The target is a bacterial bis(5'-nucleosyl)-tetraphosphatase (symmetrical): MSEIEKMVREFTESRLSATRLEHVRRVVETIETVATARDLDVIQARTAAWLHDAAKEEKKGSFKDLVERGEIEIDDETFETPKLWHGFHAAYWGRTKFAIDNEDLLEAVRYHPTGAPGMSDYGQALFIADYCEPGREIPGTAEIVETAKSDLNAAALRVVEEKIRYVRENKGKEPHSRSIAYRKWLIDGQSN

The starting binder is a 124-residue nanobody: EVQLVESGGGLVQPGGSLRLSCAASRFDSSIYSMYWVRQAPGKGLEWVSEIELVIDTKKYPDSVKGRFTISRDNAKNTLYLQMNSLRPEDTAVYYCAADDSGDDGYYGDYPDYRGQGTLVTVSS

Here is the predicted structure of the unmutated complex.
Amino acid sequence: MSEIEKMVREFTESRLSATRLEHVRRVVETIETVATARDLDVIQARTAAWLHDAAKEEKKGSFKDLVERGEIEIDDETFETPKLWHGFHAAYWGRTKFAIDNEDLLEAVRYHPTGAPGMSDYGQALFIADYCEPGREIPGTAEIVETAKSDLNAAALRVVEEKIRYVRENKGKEPHSRSIAYRKWLIDGQSN
Amino acid sequence: EVQLVESGGGLVQPGGSLRLSCAASRFDSSIYSMYWVRQAPGKGLEWVSEIELVIDTKKYPDSVKGRFTISRDNAKNTLYLQMNSLRPEDTAVYYCAADDSGDDGYYGDYPDYRGQGTLVTVSS
């Protein structure tokens, strides 16, 4: 285990409730499976997974303060959607607390709840693992993980489509526009 | 855990008004937003109002904007939906719902907290 992964893990363990931490551990295990099969840097993948929810239980005012001071840049739609803030907050901590300057890792963490067009393989792997970890007990996710071992885009497309469907069917509204754009980007990439 | 109970539905003539209530077991810092959705017979859920508790804003789709008003009373742990200028197409079962910090709203095995609903019928 690298020094940076160990530091990020210990920080996250100090900040989260037991229930949220169990989810994070399962995401770490799931992304390791995908990263290994895809020949990605497993240390980088696990570090992103440890970090992704580190700010999940933070006081909401602390994020607002960071945005108002200009320390975190965020689009208006995401600013109006506070349950998405923790990805941006965790990415900020990755840079400021751990001196992570690897943009693929920071981008993966920042956009993990919605996905984003043009995400690296690390961003796609985290997006898949966060949805597919077995503790969520969502039907069909074991098959999505199997797909991810050979085709990250196909697996990510299934995840984003299931998340979009969930918001439409269970909340009766449209998801964040970044998820819509991510789906389109994945579809456009299939014809390569 | 949040438990939600809706009330205040009934039969009303077109152009009439109703006020729905949603009693919540708690309004604590873990709740990001509360909202109303409706389901007309044979149709899917349609979002009709949300109060975002972190930034204290209220949101409405175009179909109800100007006619519906969401509000809350934290002392009573109650969410309200004031519905004015009701139309026959507003006929639906109305549900209140909540998002909390343990639910990012994107996974299907553990849906949002949602009540059992209250029926609103708009008919002459």

The site is mostly helical and rich in lysine and arginine. The binder's CDR1 and CDR2 loops meet target Lys60, Pro82 and Trp85, its framework rests against target Asn170 and Lys173, and its acidic CDR3 reaches target Arg20, Lys83, Arg136, Tyr166 and Lys171. Residues are numbered sequentially along each chain, not by an antibody scheme. All structures and outcomes here are computed predictions, not measurements.

Variant K58I+Y107T+G108P replaces Lys58, which has no stable contact; Tyr107, which lies against target Arg136 and Ile138 and hydrogen-bonds through its backbone to Tyr166; and Gly108, which grazes target Ile138 and Tyr166. Its predicted grip is tighter than that of the starting design. Pro108 nestles against target Tyr131, Ile138 and Tyr166, while Thr107 keeps only the Arg136 contact. Proline probably covers this nonpolar patch and stiffens the loop, although its contribution is not isolated. The variant becomes the current lead.

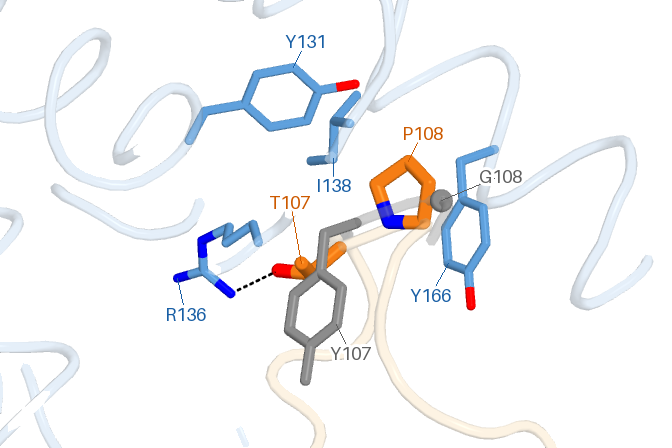
Y107T+G108P beside target Tyr131, Arg136, Ile138 and Tyr166, with old side chains gray, new ones orange and target residues blue. Here and below, any dashes link polar atoms that lie close in one sampled model; the discussion ignores those that don't recur across predictions.

In D103W+Y106I+T107Y, the outgoing Asp103 forms a salt bridge with target Lys171, and Thr107 touches target Arg136. Tyr106 sits among target Leu84, Thr114, Lys163, Val167 and Pro175, hydrogen-bonded to the His176 backbone. Modelled against the target, the variant shows a loss in affinity. Ile106 finds no lasting partner, and Trp103 only brushes target Arg20. Tyr107 reaches target Tyr131, Ile138 and Tyr166, apparently too little compensation.

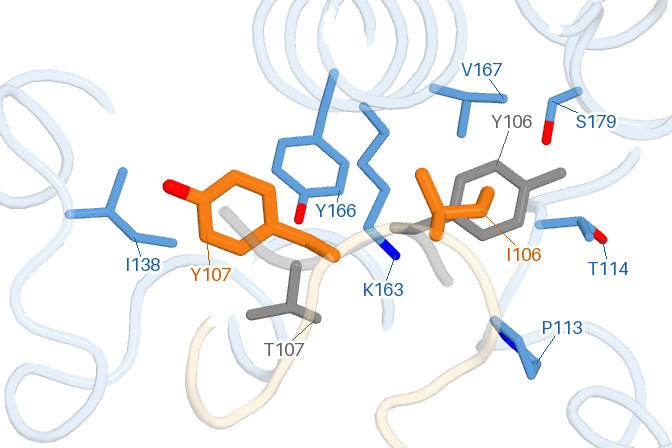
Y106I+T107Y near target Thr114, Ile138, Lys163, Tyr166 and Val167.

V54I+K59R+D104L alters Val54, seated against target Lys60, Pro82 and Trp85; Lys59, hydrogen-bonded to the backbone of target Glu80; and Asp104, near the like-charged target Asp130. This variant is expected to lose affinity. Ile54 keeps valine's partners, but Arg59 loses the hydrogen bond, Leu104 makes only glancing contact, and binder Tyr106 leaves target Thr114 and Lys163. These losses may outweigh any relief from charge repulsion.

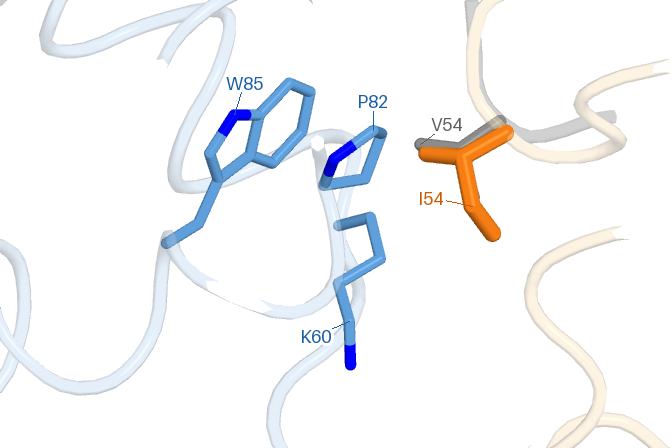
V54I with target Lys60, Pro82 and Trp85.

Y32D replaces a CDR1 ring that rests on target Lys60, Pro82 and Lys83. The prediction is best called neutral for binding. Asp32 forms a salt bridge with target Lys60, and binder Ser33 gains a hydrogen bond to target Lys83, so polar contacts seem to offset the lost packing. The current lead keeps Tyr32.

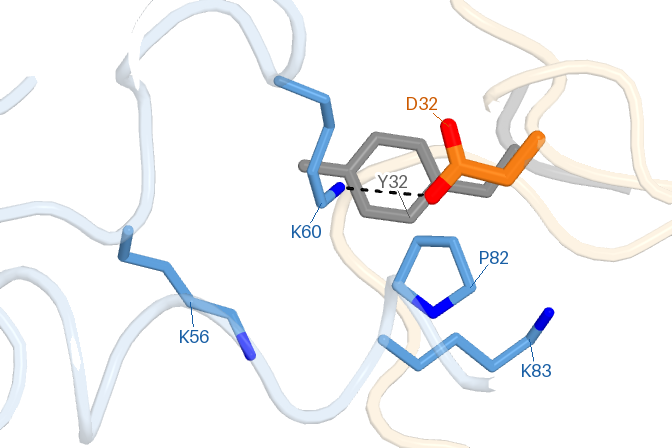
Y32D with target Lys56, Lys60, Pro82 and Lys83.

E52S+I55D+T107I changes Glu52, which touches target Pro82; Ile55, which covers target Glu80, Pro82 and Trp85; and Thr107, beside target Arg136. In the model, the combination appears severely detrimental to binding. The binder cannot be placed reliably, so no new contacts can be read. Putting aspartate against a nonpolar patch, next to acidic target Glu80, is one plausible cause.

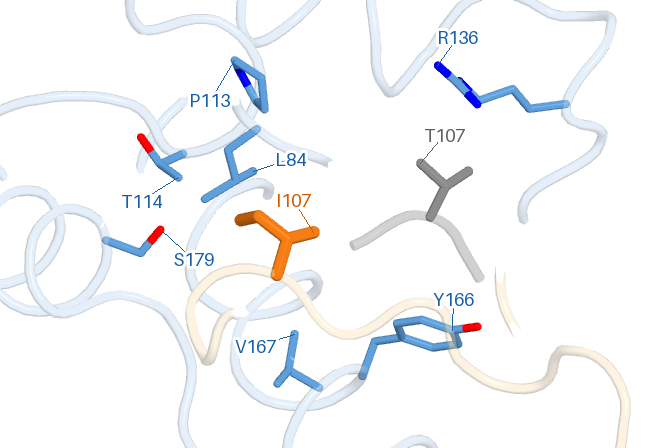
T107I laid onto the earlier design's pose, with target Arg136, Tyr166 and Val167.

G105Y adds a ring where glycine lightly contacts target Lys83, Tyr166, Val167 and Lys171. With it introduced, predicted affinity holds about steady. Tyr105 meets target Leu84, Pro113 and Thr114 and hydrogen-bonds to the His176 backbone. The contacts do not explain why this brings no gain, and the replacement is not kept.

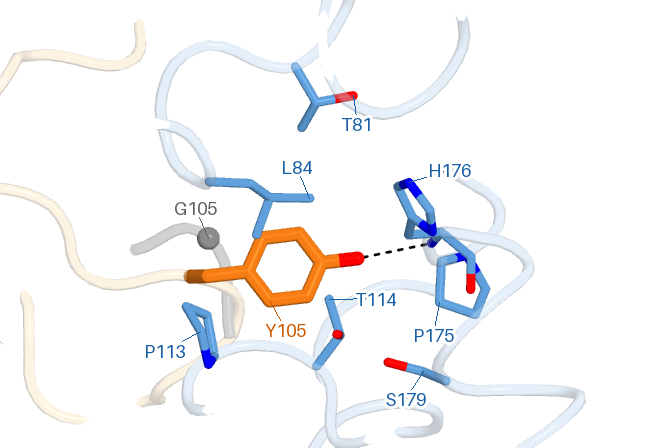
G105Y with target Leu84, Pro113, Thr114 and His176.

V54M+I55M+Y106L replaces the branched CDR2 pair on target Pro82 and Trp85, along with the tyrosine bonded to target His176. The modelled grip is looser than before. Both methionines lose target Pro82, with Met55 lying against target Lys64, Phe79 and Trp85. Leu106 still packs but has no hydroxyl for the hydrogen bond. Nonpolar character alone seems insufficient for this set of positions.

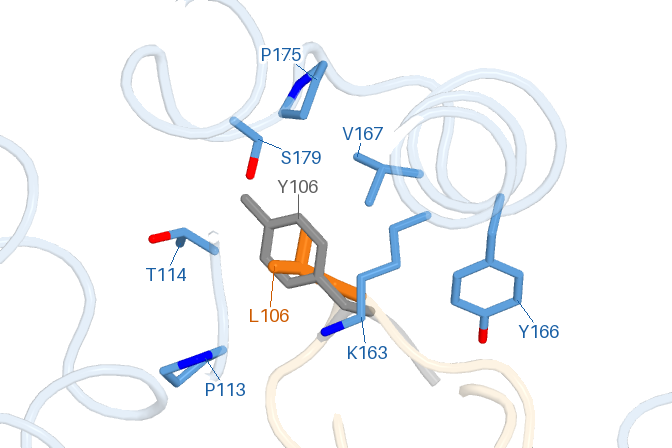
Y106L with target Pro113, Thr114, Lys163 and Val167.

D99Y+D103W+D109K removes CDR3 acids that form salt bridges: Asp99 with target Lys83 and Lys171, Asp103 with target Lys171, and Asp109 with target Arg136. The computed result is a large loss in affinity. All those bridges vanish, although Lys109 pairs with target Glu137 and Trp103 leans on target Arg20 and His23. The loop probably no longer complements the site's positive charge.

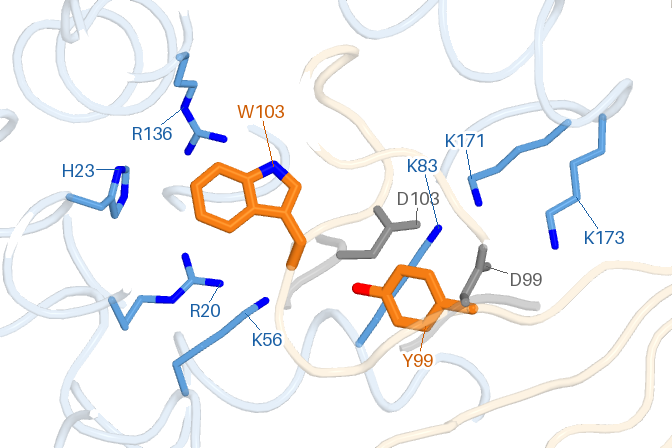
D99Y+D103W near target Arg20, His23, Lys83 and Lys171.

D99G changes only the aspartate that pairs with target Lys83 and Lys171. The variant is predicted to lose a great deal of affinity. Gly99 makes no stable contact, and binder Tyr35 and Leu45 part from target Lys173 and Asn170, respectively. This single replacement isolates the importance of Asp99, which likely anchors the base of CDR3 between the lysines.

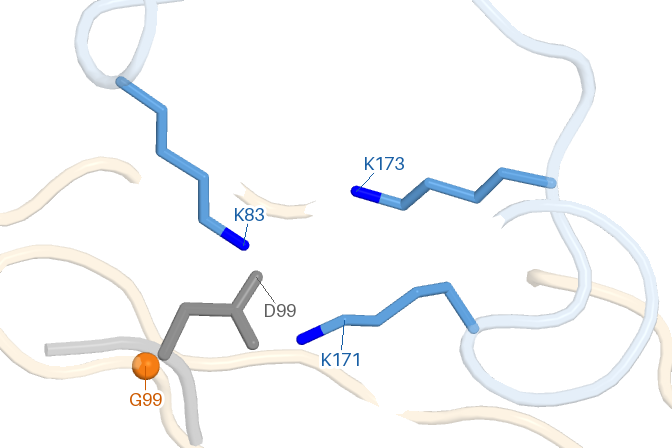
D99G with target Lys83, Lys171 and Lys173.

V54Y+D99E+D104M enlarges the valine on target Lys60, Pro82 and Trp85, lengthens the acid between target Lys83 and Lys171, and removes the charge near target Asp130. By prediction, it is a heavy loser for binding. Glu99 preserves its salt bridges, but Tyr54 retains only target Lys60, Met104 makes slight contact, and binder Asp103 loses target Lys171. A poor fit of the ring may contribute, as may a shift in CDR3.

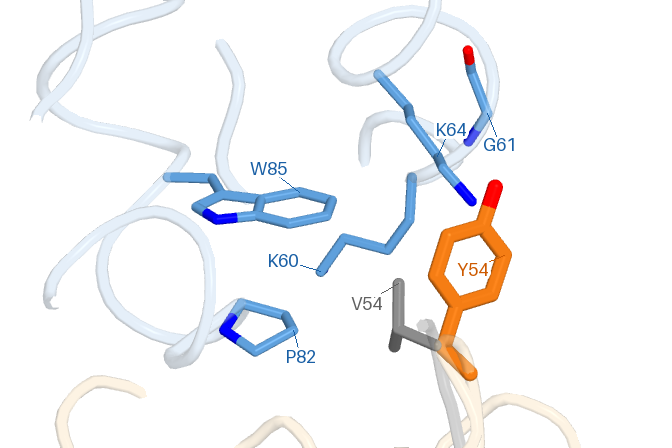
V54Y with target Lys60, Lys64, Pro82 and Trp85.

E50Y+V54Y+D112Y puts tyrosine in place of Glu50, paired with target Lys173; Val54, on target Pro82 and Trp85; and Asp112, hydrogen-bonded to target Tyr166. The set appears strongly detrimental to predicted binding. No trustworthy arrangement of the complex emerges, so lost negative charge and added bulk remain only suspects.

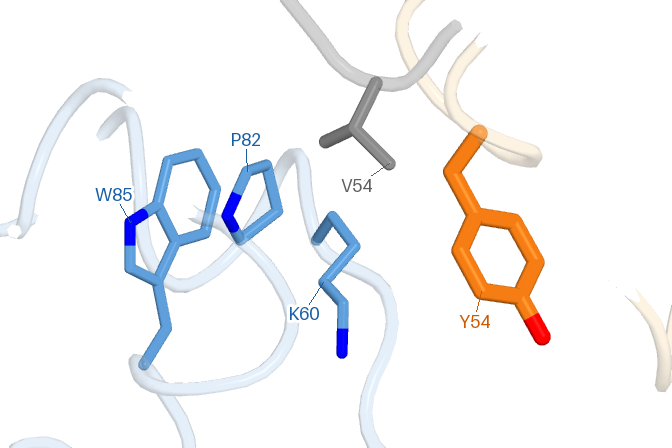
V54Y with target Lys60, Pro82 and Trp85.

V54S+K59R+P108T changes the same valine, the lysine bonded to target Glu80, and the proline on target Tyr131, Ile138 and Tyr166. With these introduced, computed affinity falls sharply. Ser54 and Thr108 scarcely reach the target, and Arg59 sits near the like charge of target Lys173. Small polar side chains presumably leave both nonpolar patches poorly covered.

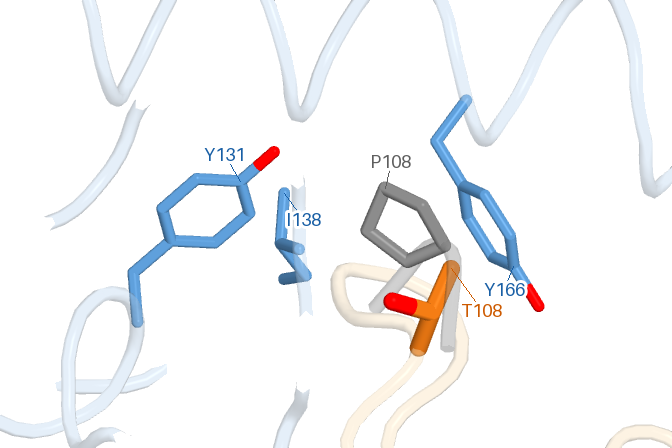
P108T with target Tyr131, Ile138 and Tyr166.

Y32N+D104T+D109Y replaces the ring on target Lys60, Pro82 and Lys83, the acid near target Asp130, and the acid paired with target Arg136. The predicted grip is looser than the current lead's. Asn32 and Thr104 contact little or nothing, while Tyr109 trades its salt bridge for packing against target Ile138 and Pro139. Binder Asp103 also loses target Lys171, so weaker charge pairing is a likely factor.

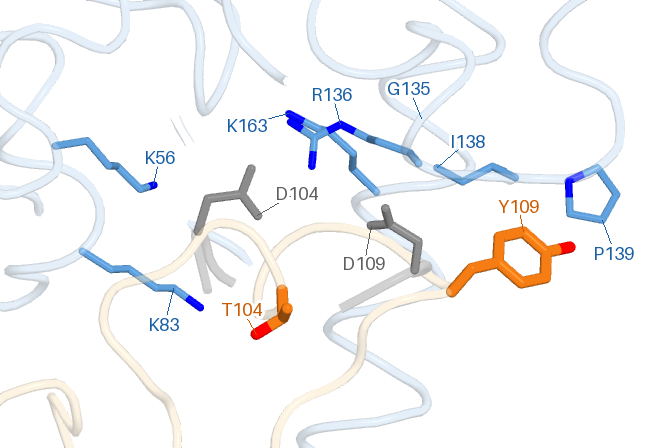
D104T+D109Y near target Lys83, Arg136, Ile138 and Pro139.

Y35W+E52D+P108L alters Tyr35 on target Lys173, Glu52 on target Pro82, and Pro108 on target Tyr131, Ile138 and Tyr166. Assessed against the target, it shows a large predicted loss in affinity. Trp35 and Asp52 keep their partners, but Leu108 holds only target Ile138. This suggests that proline's compact ring matters, though the other replacements could share the blame.

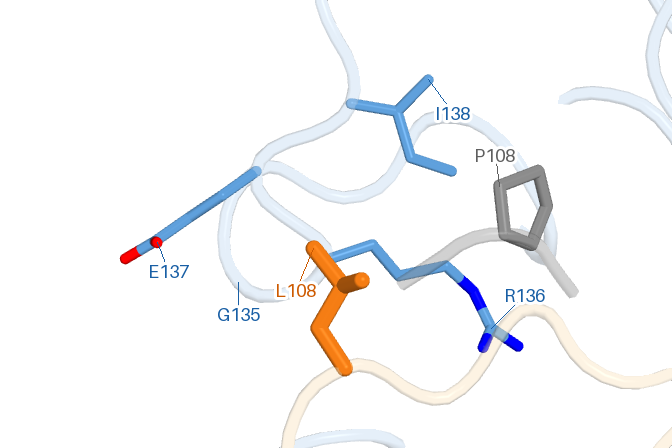
P108L, with the old binder laid onto the new pose, near target Arg136, Glu137 and Ile138.

D99W+G102Q+D103W replaces Asp99, paired with target Lys83 and Lys171; Gly102, which skims target Arg20 and Lys56; and Asp103, also paired with target Lys171. The variant is expected to lose much affinity. Trp99 rests on target Lys83, and the backbones of Gln102 and Trp103 hydrogen-bond to target Arg20 and Lys56, respectively. These contacts apparently cannot substitute for the salt bridges.

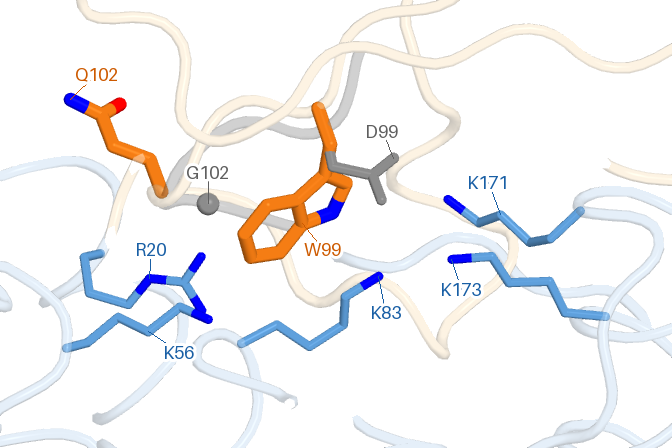
D99W+G102Q with target Arg20, Lys56, Lys83 and Lys171.

E52D+D103S+Y110K changes Glu52 on target Pro82, Asp103 opposite target Lys171, and Tyr110, which just reaches target Tyr166. The prediction makes it a winner for binding. Ser103 hydrogen-bonds to target Lys83 through its side chain and to target Lys56 and Lys83 through its backbone, while binder Asp104 gains salt bridges with target Arg20 and Lys56. Asp52 keeps its contact, and Lys110 has no stable partner. A small polar residue at 103 may let the loop settle differently, but no replacement is tested alone. All three pass into the current lead.

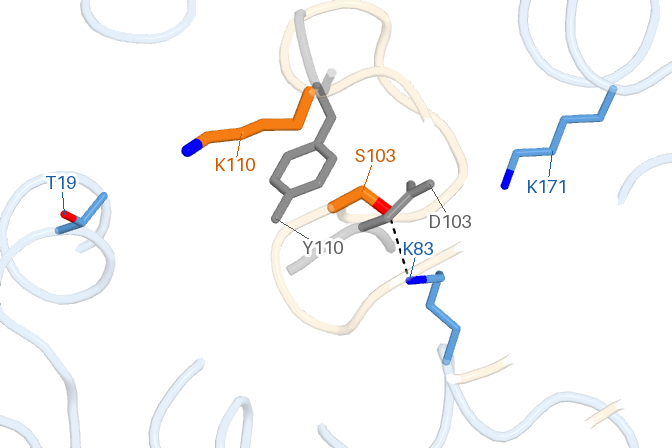
D103S+Y110K with target Thr19, Lys83 and Lys171.

G105P replaces a glycine whose backbone now hydrogen-bonds to target Lys171. It appears beneficial to binding in the model. Pro105 gives up that bond and fits against target Lys83, Leu84, His86 and Pro113, while the backbone of binder Ser101 gains a hydrogen bond to target Lys56. Tyrosine here added contacts without benefit, so proline's shape or rigidity may be the difference, although the two were tried in different leads. The replacement is kept.

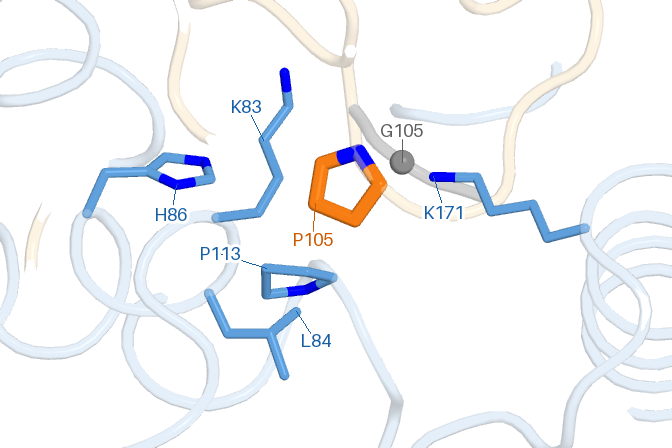
G105P with target Lys83, Leu84, His86, Pro113 and Lys171.

The best design overall carries E52D+K58I+D103S+G105P+Y107T+G108P+Y110K and is predicted to bind far better than the start, with a confidently modelled interface: EVQLVESGGGLVQPGGSLRLSCAASRFDSSIYSMYWVRQAPGKGLEWVSEIDLVIDTIKYPDSVKGRFTISRDNAKNTLYLQMNSLRPEDTAVYYCAADDSGSDPYTPDKPDYRGQGTLVTVSS

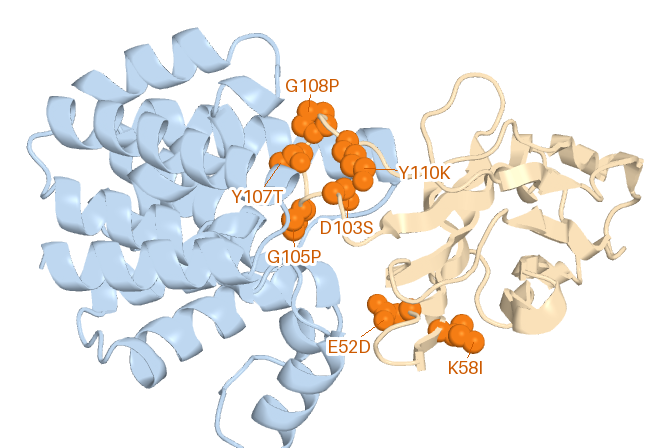
The final complex, with the target pale blue, the binder pale orange and side chains that differ from the start as orange spheres.

For this target, the predictions favor a binder that sets acids against the basic residues and compact side chains against the nonpolar patches. Binder Asp99, at target Lys83, has the clearest support. Binder Glu50, Asp104, Asp109 and Asp112 add salt bridges, and Lys59 pairs with target Glu80. Within CDR3, the favored combination is a small hydrogen-bonding residue at 103, prolines at 105 and 108, and a tyrosine at 106 that both packs and reaches the backbone of target His176. In CDR2, it is branched, nonpolar Val54 and Ile55 over the patch formed by target Pro82 and Trp85. Binder position 32 accepts either tyrosine or aspartate.

The predictions argue against removing Asp99. On the less direct evidence of combined replacements, they also disfavor trading interface acids for aromatic rings, putting bulky or polar residues at binder positions 54 and 55, making position 106 aliphatic, and giving up Pro108.